# A nanobody on the arginine-lined helix of a HicA-like toxin

The most distinctive residue of this site was an arginine on a helix of the target, touched at once by three residues from a single loop of the binder. The target was the HicA-like toxin of a HicAB toxin-antitoxin system from Chromatiaceae, possibly one domain of the full protein. In such systems, HicA toxins typically cut messenger RNA until the partner antitoxin, HicB, restrains them. The binder was a nanobody, a single antibody domain that meets its target mainly through three loops, CDR1, CDR2 and CDR3. Structures and outcomes alike were computed, taken from a model's view of the interface and not from any measurement, so whether any of these designs binds is unknown.

Target sequence: MMVSTNPDVRALVRWALKQYPWLCLEPGSKHWRLRSERSQDFTPIPVSPSEFKVVKQLRAQIRRLAQQGRGLIDSKRR

Starting nanobody sequence: QVQLVESGGGLVQPGRSLRLSCAASGYDFEFATMAWYRQAPGKQRELVASINAADTTNYADSVKGRFTISRDNGKNTVYLQMNSLKPEDTAVYYCNVIALNYWGQGTQVTVSS

Predicted complex (target, then binder):
Amino acid sequence: MMVSTNPDVRALVRWALKQYPWLCLEPGSKHWRLRSERSQDFTPIPVSPSEFKVVKQLRAQIRRLAQQGRGLIDSKRR
Amino acid sequence: QVQLVESGGGLVQPGRSLRLSCAASGYDFEFATMAWYRQAPGKQRELVASINAADTTNYADSVKGRFTISRDNGKNTVYLQMNSLKPEDTAVYYCNVIALNYWGQGTQVTVSS
Repeated sequence: MMVSTNPDVRALVRWALKQYPWLCLEPGSKHWRLRSERSQDFTPIPVSPSEFKVVKQLRAQIRRLAQQGRGLIDSKRR
Repeated sequence: QVQLVESGGGLVQPGRSLRLSCAASGYDFEFATMAWYRQAPGKQRELVASINAADTTNYADSVKGRFTISRDNGKNTVYLQMNSLKPEDTAVYYCNVIALNYWGQGTQVTVSS
């Protein structure tokens, strides 16, 4: 039931949920995944990544996920 | 195995306070969105409050300003502080792990003169 055993991944996910309140964690088939209320995409969370480049890659994936649908939603709210 | 144990319910007079607790185990508590729901006799179960992993909270309009949800990740526990209780708050209160759809057995809150 762990999201990840890697402390850098855990810190990144904790940060992401603060930074982007429209993201949430949900269980996937093999991994927990971040999902956005603003799109149908998700980003799986590696449980035990062995390399630091995985954390940088994950950060970029999270930022991309968080940006989806934002402009469309804002324009329709006017 | 996920377990949720609610406590703190009871019979209180209008205007009084109660604090509900939900002790959780069997999952990675700090990352879960936790929620309190309630169900009054003859009514549908309704969301009362939720708190995500970043401590962002959401409340039903009927309880805003009176109820406060909080969490303690060191104790794997989520709380519902209920102030200024009204007879309309009478219900069974349930703790829930939203992403996993696990529920506690509920705790009865009765607000009556």

Residues are numbered sequentially along each chain as shown, not by an antibody scheme.

The distinctive arginine was the target's Arg10. In the starting design, the binder's Asp28 and Glu30 both formed salt bridges with it, and Glu30 also reached the target's Arg14, one helical turn further on. Between these acids, the binder's Phe31 lay against Val3, Arg10, Val13, Arg14 and Leu25 of the target. CDR2 added a small contact from Ala54 to the target's Lys18. CDR3 placed Leu100 against the target's Met1, Pro27 and Trp32. The starting design was the first current lead, and each variant carried one mutation in whichever design then held that place.

## The central aromatic residue and CDR2

With Phe31 to Ile, the predicted hold of the binder on the target loosened greatly, and the current lead was retained. Phe31 sat in the middle of CDR1, its ring against the target's Val3, Val13 and Leu25 and against the side chains of Arg10 and Arg14. The model gave no dependable placement for Ile31. Isoleucine is greasy but has no aromatic ring, and the loss of that flat surface beside two arginines probably counted against it.

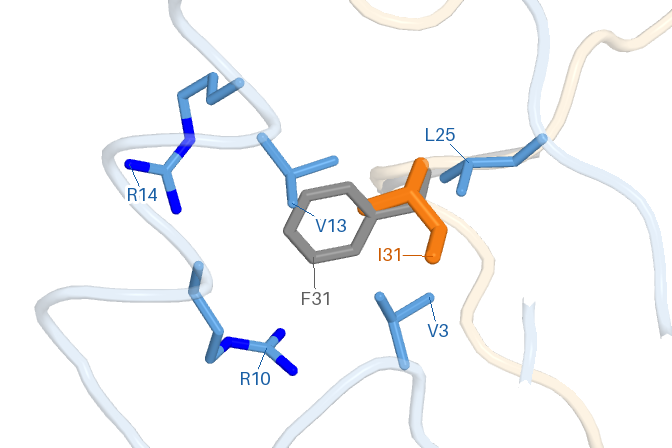
Close-up of Phe31 to Ile laid onto the earlier design's pose, with the old side chain in gray, the new one in orange and the target's Val3, Arg10, Val13, Arg14 and Leu25 in blue. Only one of the repeated predictions is pictured each time, with dashes for its possible hydrogen bonds; the text counts only contacts that most of the models share.

Carrying Asn52 to Tyr, the binder was predicted to bind the target much less readily, so the mutation was not kept. Asn52, in CDR2, had made no lasting contact with the target, and Tyr52 could not be placed with confidence. The contacts therefore did not explain the result. The much greater bulk of tyrosine may have disturbed the way CDR2 sat over the helix.

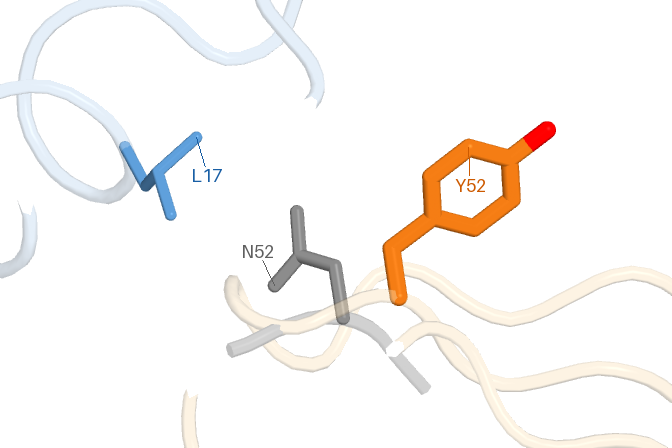
Close-up of Asn52 to Tyr, with the target's Leu17.

Variant Phe31 to Trp, scored against the target, showed a large predicted loss in affinity, and the current lead stood. The mutation returned to the centre of CDR1, where Phe31 covered the target's Val3, Val13 and Leu25 and both arginines. Trp31 kept an aromatic surface, yet its position was not reliably modelled. Its larger double ring was probably too big for a space that phenylalanine already filled.

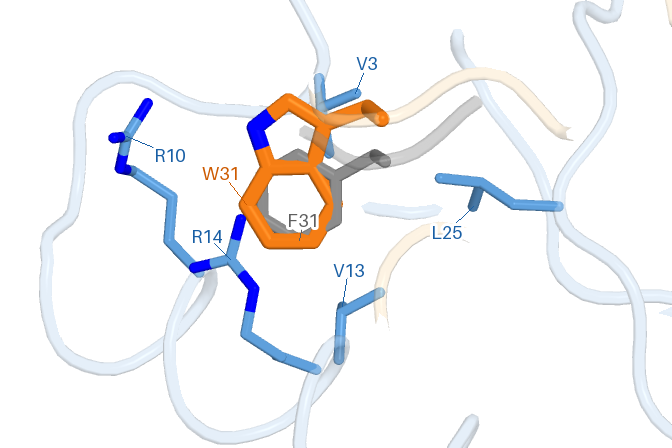
Close-up of Phe31 to Trp, with the target's Val3, Arg10, Val13, Arg14 and Leu25.

With Ala54 to Trp, the hold of the binder on the target was predicted to loosen by a large margin, leaving the current lead in place. Ala54, in CDR2, had rested its small methyl group against the target's Lys18. No trustworthy arrangement emerged for Trp54. Replacing one of the smallest side chains with the largest probably pushed CDR2 away from the helix.

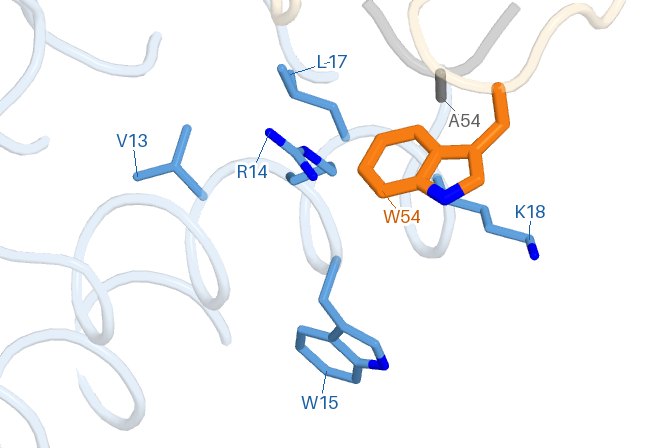
Close-up of Ala54 to Trp, with the target's Val13, Arg14, Trp15, Leu17 and Lys18.

## The N-terminal strand edge and the Lys18 side

Carrying Asp28 to Asn, the binder was predicted to bind the target far less readily, and the mutation was set aside. Asp28 had done three jobs from CDR1: it lay against the target's Met2 and Val3, its side chain hydrogen-bonded to the backbone of Val3, and it formed a salt bridge with Arg10. Asn28 had no confidently modelled position. Asparagine is close to aspartate in size but carries no charge, so the lost attraction to Arg10 was the likely cost.

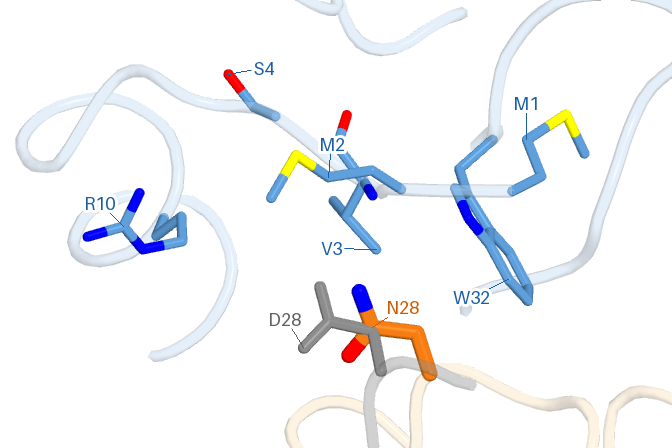
Close-up of Asp28 to Asn, with the target's Met1, Met2, Val3, Ser4, Arg10 and Trp32.

Variant Tyr27 to Asn, scored against the target, gave a predicted loss in affinity, and the current lead was unchanged. Tyr27, just before Asp28 in CDR1, had only grazed the target's Met1. The model did not settle Asn27 in a clear position. So slight a contact did not account for the loss; the smaller, more polar side chain may have supported the neighbouring part of CDR1 less well.

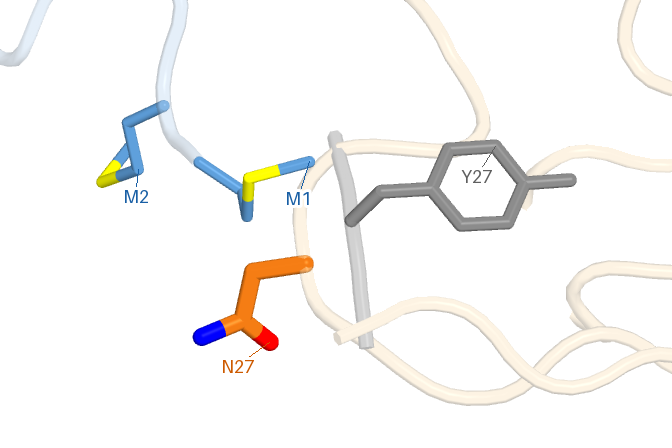
Close-up of Tyr27 to Asn laid onto the earlier design's pose, with the target's Met1 and Met2.

With Ala54 to Pro, the predicted hold of the binder on the target loosened, and the current lead was kept. This was again the CDR2 position whose alanine touched the target's Lys18. Pro54 was not placed with any certainty. Proline is far smaller than tryptophan, so bulk alone was a weaker explanation here; its rigid backbone may have been a poor match for the shape of the loop.

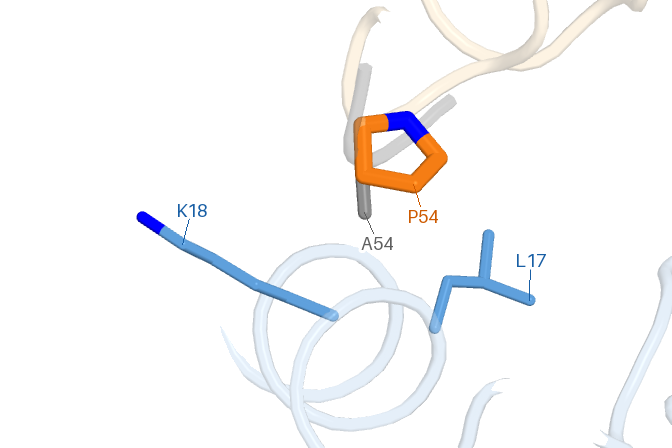
Close-up of Ala54 to Pro, with the target's Leu17 and Lys18.

Carrying Asp28 to Leu, the binder was predicted to bind the target much less readily, and aspartate stayed in the current lead. The original side chain had paired with Arg10 and hydrogen-bonded to the backbone of Val3, besides touching Met2 and Val3. Leu28 received no reliable placement. Leucine can make greasy contacts but has neither charge nor hydrogen-bonding groups in its side chain, so it could not have replaced either polar interaction.

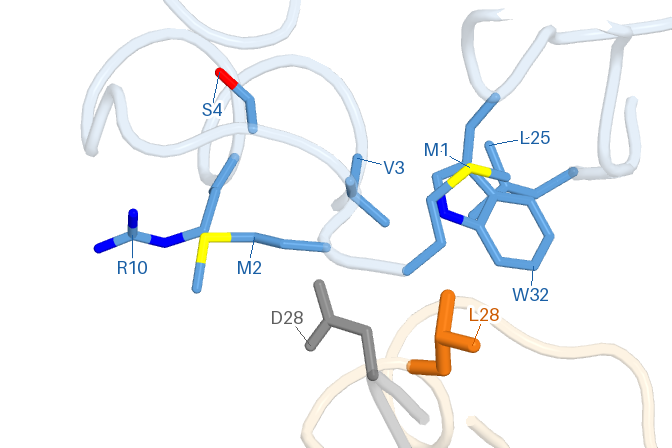
Close-up of Asp28 to Leu, with the target's Met1, Met2, Val3, Ser4, Arg10, Leu25 and Trp32.

Variant Asp28 to Thr, scored against the target, showed a large predicted loss in affinity and did not displace the current lead. The same contacts were at stake: the salt bridge to the target's Arg10, the hydrogen bond to the Val3 backbone and the packing on Met2 and Val3. The pose of Thr28 was left unresolved. Threonine can form hydrogen bonds but is uncharged, which again pointed to the missing negative charge as the probable reason.

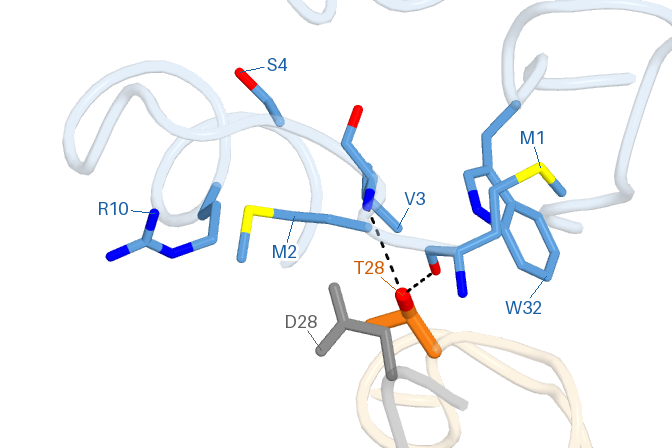
Close-up of Asp28 to Thr, with the target's Met1, Met2, Val3, Ser4, Arg10 and Trp32.

## CDR3 and the acidic side of CDR1

With Leu100 to Asn, the hold of the binder on the target was predicted to loosen, and the current lead remained. Leu100 was the one CDR3 residue with clear contacts, lying against the target's Met1, Pro27 and Trp32. Asn100 could not be positioned dependably. The three target residues offered a largely greasy surface, and a polar asparagine was probably a poorer partner for it than leucine.

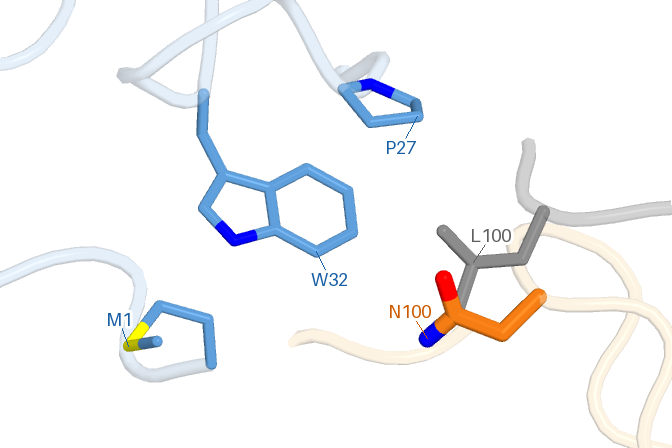
Close-up of Leu100 to Asn, with the target's Met1, Pro27 and Trp32.

Carrying Phe31 to Gln, the binder was predicted to bind the target far less readily, so phenylalanine was retained. At this central position, the ring had covered the target's Val3, Val13 and Leu25 as well as Arg10 and Arg14. No firm position was found for Gln31. Glutamine is polar and has no ring, and it was likely a poor substitute against the greasy part of that surface.

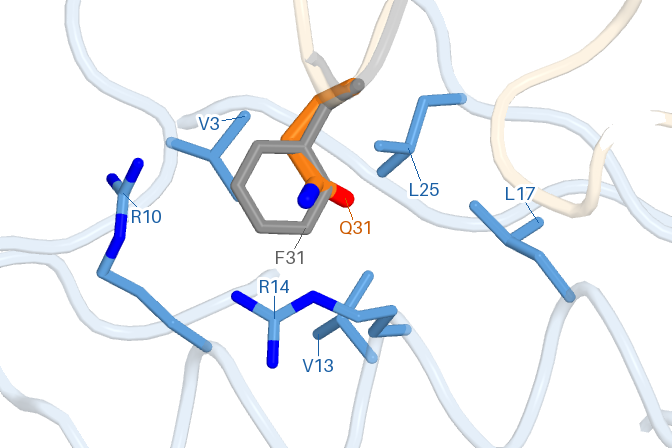
Close-up of Phe31 to Gln laid onto the earlier design's pose, with the target's Val3, Arg10, Val13, Arg14, Leu17 and Leu25.

Variant Asp28 to Glu, scored against the target, gave a large predicted loss in affinity, and the current lead was not replaced. Asp28 had combined its salt bridge to Arg10 with a hydrogen bond to the backbone of Val3. Glu28 kept the negative charge but was not confidently placed. Glutamate is longer by one carbon, so charge alone was apparently not enough, and the shorter acid probably fitted this spot better.

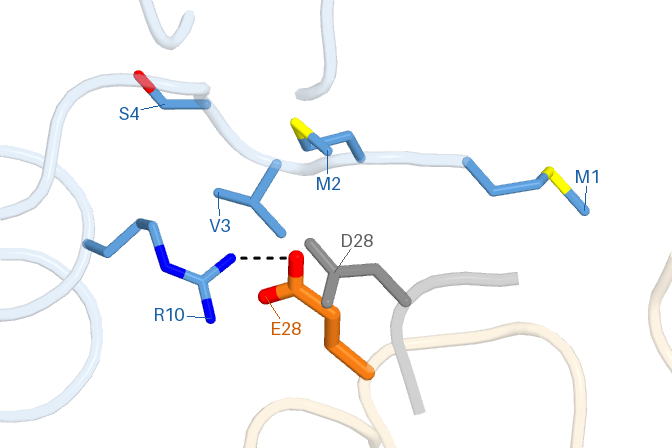
Close-up of Asp28 to Glu, with the target's Met1, Met2, Val3, Ser4 and Arg10.

With Glu30 to Asn, the predicted hold of the binder on the target loosened greatly, and the current lead was carried on. Glu30, on the helix-facing side of CDR1, had formed salt bridges with both Arg10 and Arg14 of the target. The model offered no secure placement for Asn30. Asparagine is shorter and uncharged, so neither salt bridge could have survived, which was the likeliest reason for the loss.

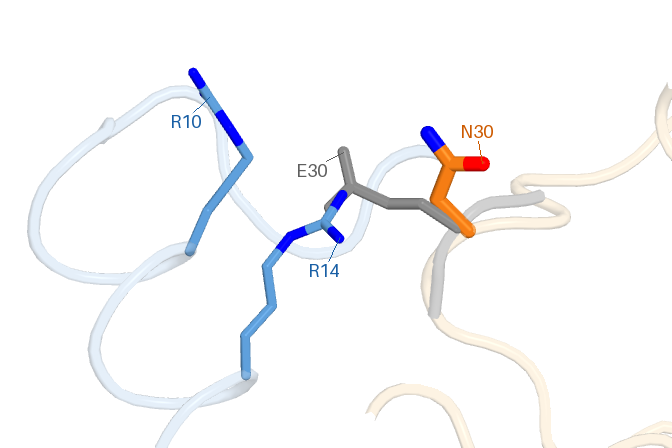
Close-up of Glu30 to Asn, with the target's Arg10 and Arg14.

## From the Trp32 surface back to the helix

Carrying Ala32 to Gln, the binder was predicted to bind the target more readily, and this variant became the current lead. Ala32, at the end of CDR1 nearest the target's Trp32, had made no lasting contact. Gln32 lay against that tryptophan. The longer side chain probably helped by covering part of a broad aromatic surface that alanine had left untouched.

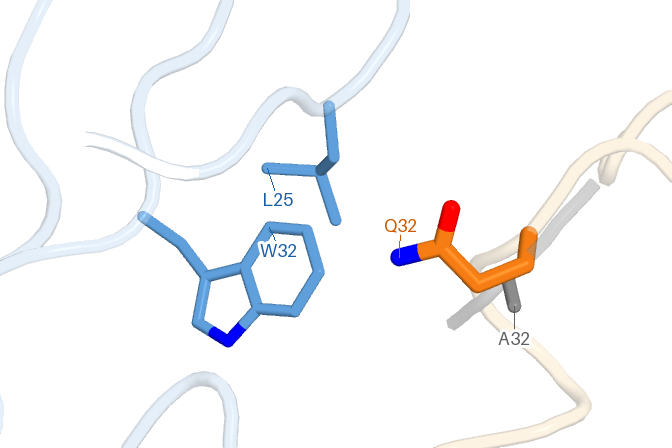
Close-up of Ala32 to Gln, with the target's Leu25 and Trp32.

Variant Ile98 to Val, scored against the target, showed essentially no predicted change in affinity, and the current lead, now with Gln32, was kept. Ile98 lay in CDR3 but had no steady contact with the target, and neither did Val98. The two side chains are both greasy and differ by a single carbon, so a neutral result was consistent with a small change away from the interface.

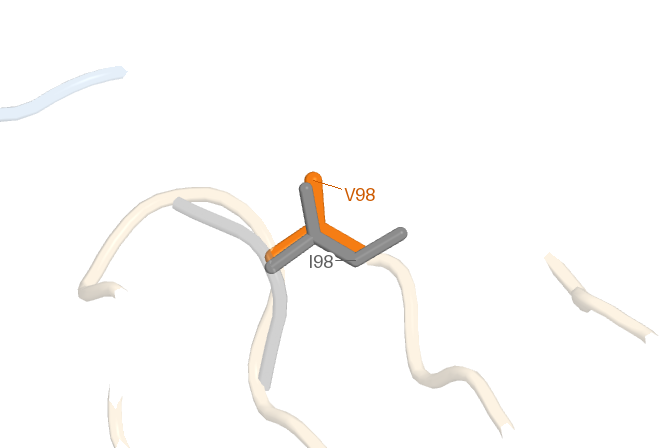
Close-up of Ile98 to Val, where no target residue is close enough to be drawn.

With Met34 to Glu, the predicted hold of the binder on the target was about unchanged, and the current lead stayed as it was. Met34, at the far end of CDR1, had no steady target contact, and Glu34 gained none. Its new charge therefore had no clear partner on the target. The result concerned binding only; it did not show whether the nanobody's fold would tolerate a charge there.

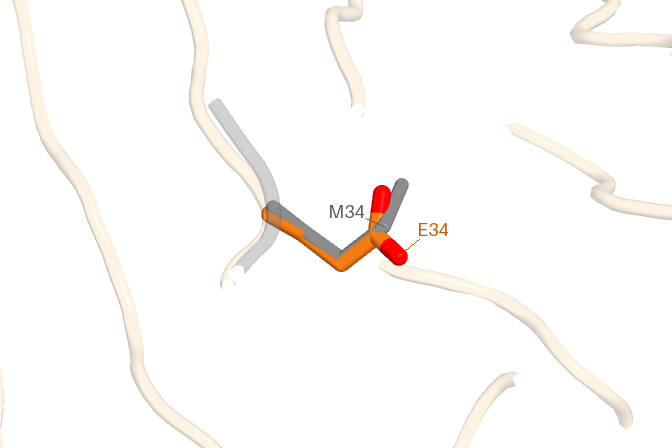
Close-up of Met34 to Glu, where no target residue is close enough to be drawn.

Carrying Phe31 to Tyr, the binder was predicted to bind the target more readily, and this variant became the current lead. In the design with Gln32, Phe31 had rested against the target's Val3, Arg10, Val13, Arg14, Leu17 and Leu25. Tyr31 kept all of these contacts and added hydrogen bonds to the backbone of Arg10 and to Arg14. Tyrosine retains the aromatic ring and adds a hydroxyl group, which probably explained the gain. Other contacts shifted too: Glu30 lost its salt bridge with Arg10 but packed on Arg14, Asn52 hydrogen-bonded to the backbone of Pro21, and Ala54 touched Pro21.

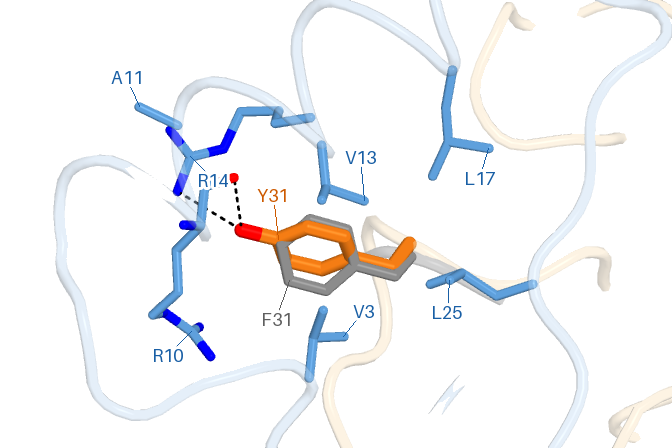
Close-up of Phe31 to Tyr, with the target's Val3, Arg10, Ala11, Val13, Arg14, Leu17 and Leu25.

## The overall best design

The best design overall carried two mutations, Ala32 to Gln and Phe31 to Tyr, and was predicted to bind far better than the starting nanobody. The model was confident of its interface. Besides the contacts of Tyr31 and Gln32, Asp28 kept its salt bridge with the target's Arg10 and its hydrogen bond to the Val3 backbone, while Glu30 kept its salt bridge with Arg14. In CDR2, Ala53 lay against Leu17, and its backbone hydrogen-bonded to Lys18. In CDR3, Leu100 still rested on Trp32.

Final nanobody sequence: QVQLVESGGGLVQPGRSLRLSCAASGYDFEYQTMAWYRQAPGKQRELVASINAADTTNYADSVKGRFTISRDNGKNTVYLQMNSLKPEDTAVYYCNVIALNYWGQGTQVTVSS

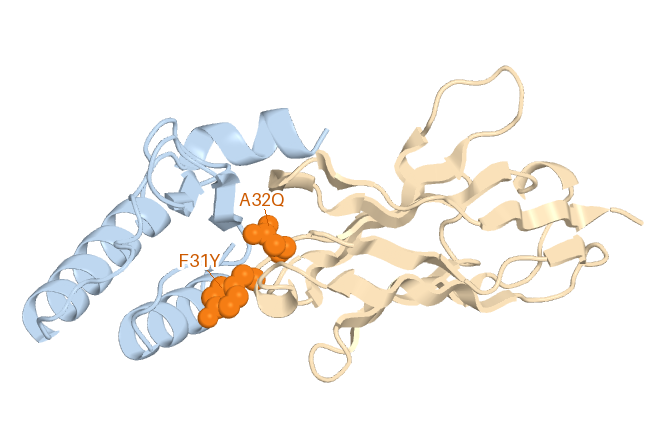
The whole final complex, with the target in pale blue, the binder in pale orange and the side chains that differ from the start shown as orange spheres.

## What this target wants from a binder

The predictions favored a binder whose CDR1 carried most of the interface. At its centre, position 31 called for a single aromatic ring with a hydroxyl group. Tyrosine was favored over phenylalanine, though only in the presence of Gln32, while isoleucine, glutamine and the larger tryptophan all fell well behind phenylalanine in the starting design.

Beside it, position 28 called for aspartate specifically. Removing the charge was costly, and so was keeping it on the longer glutamate. Position 30 also favored an acid facing Arg10 and Arg14, although asparagine was the only replacement tried. In the final model, the pairing with Arg14 was the one that remained.

Near the target's Trp32, the predictions favored glutamine over alanine at position 32 and leucine over asparagine at position 100. In CDR2, position 54 was best left small: tryptophan was strongly disfavored, and proline was disfavored as well. Asn52 was also worth keeping, since tyrosine there was costly and asparagine reached the Pro21 backbone in the final model.

Tyr27 was better kept than changed to asparagine, for reasons the contacts left unclear. Positions 34 and 98 offered little leverage, as the single mutation tried at each had almost no predicted effect. For this site, the predictions favored keeping the acids opposite the arginines, filling the central space without overfilling it, and extending side chains only where the target had surface left to cover.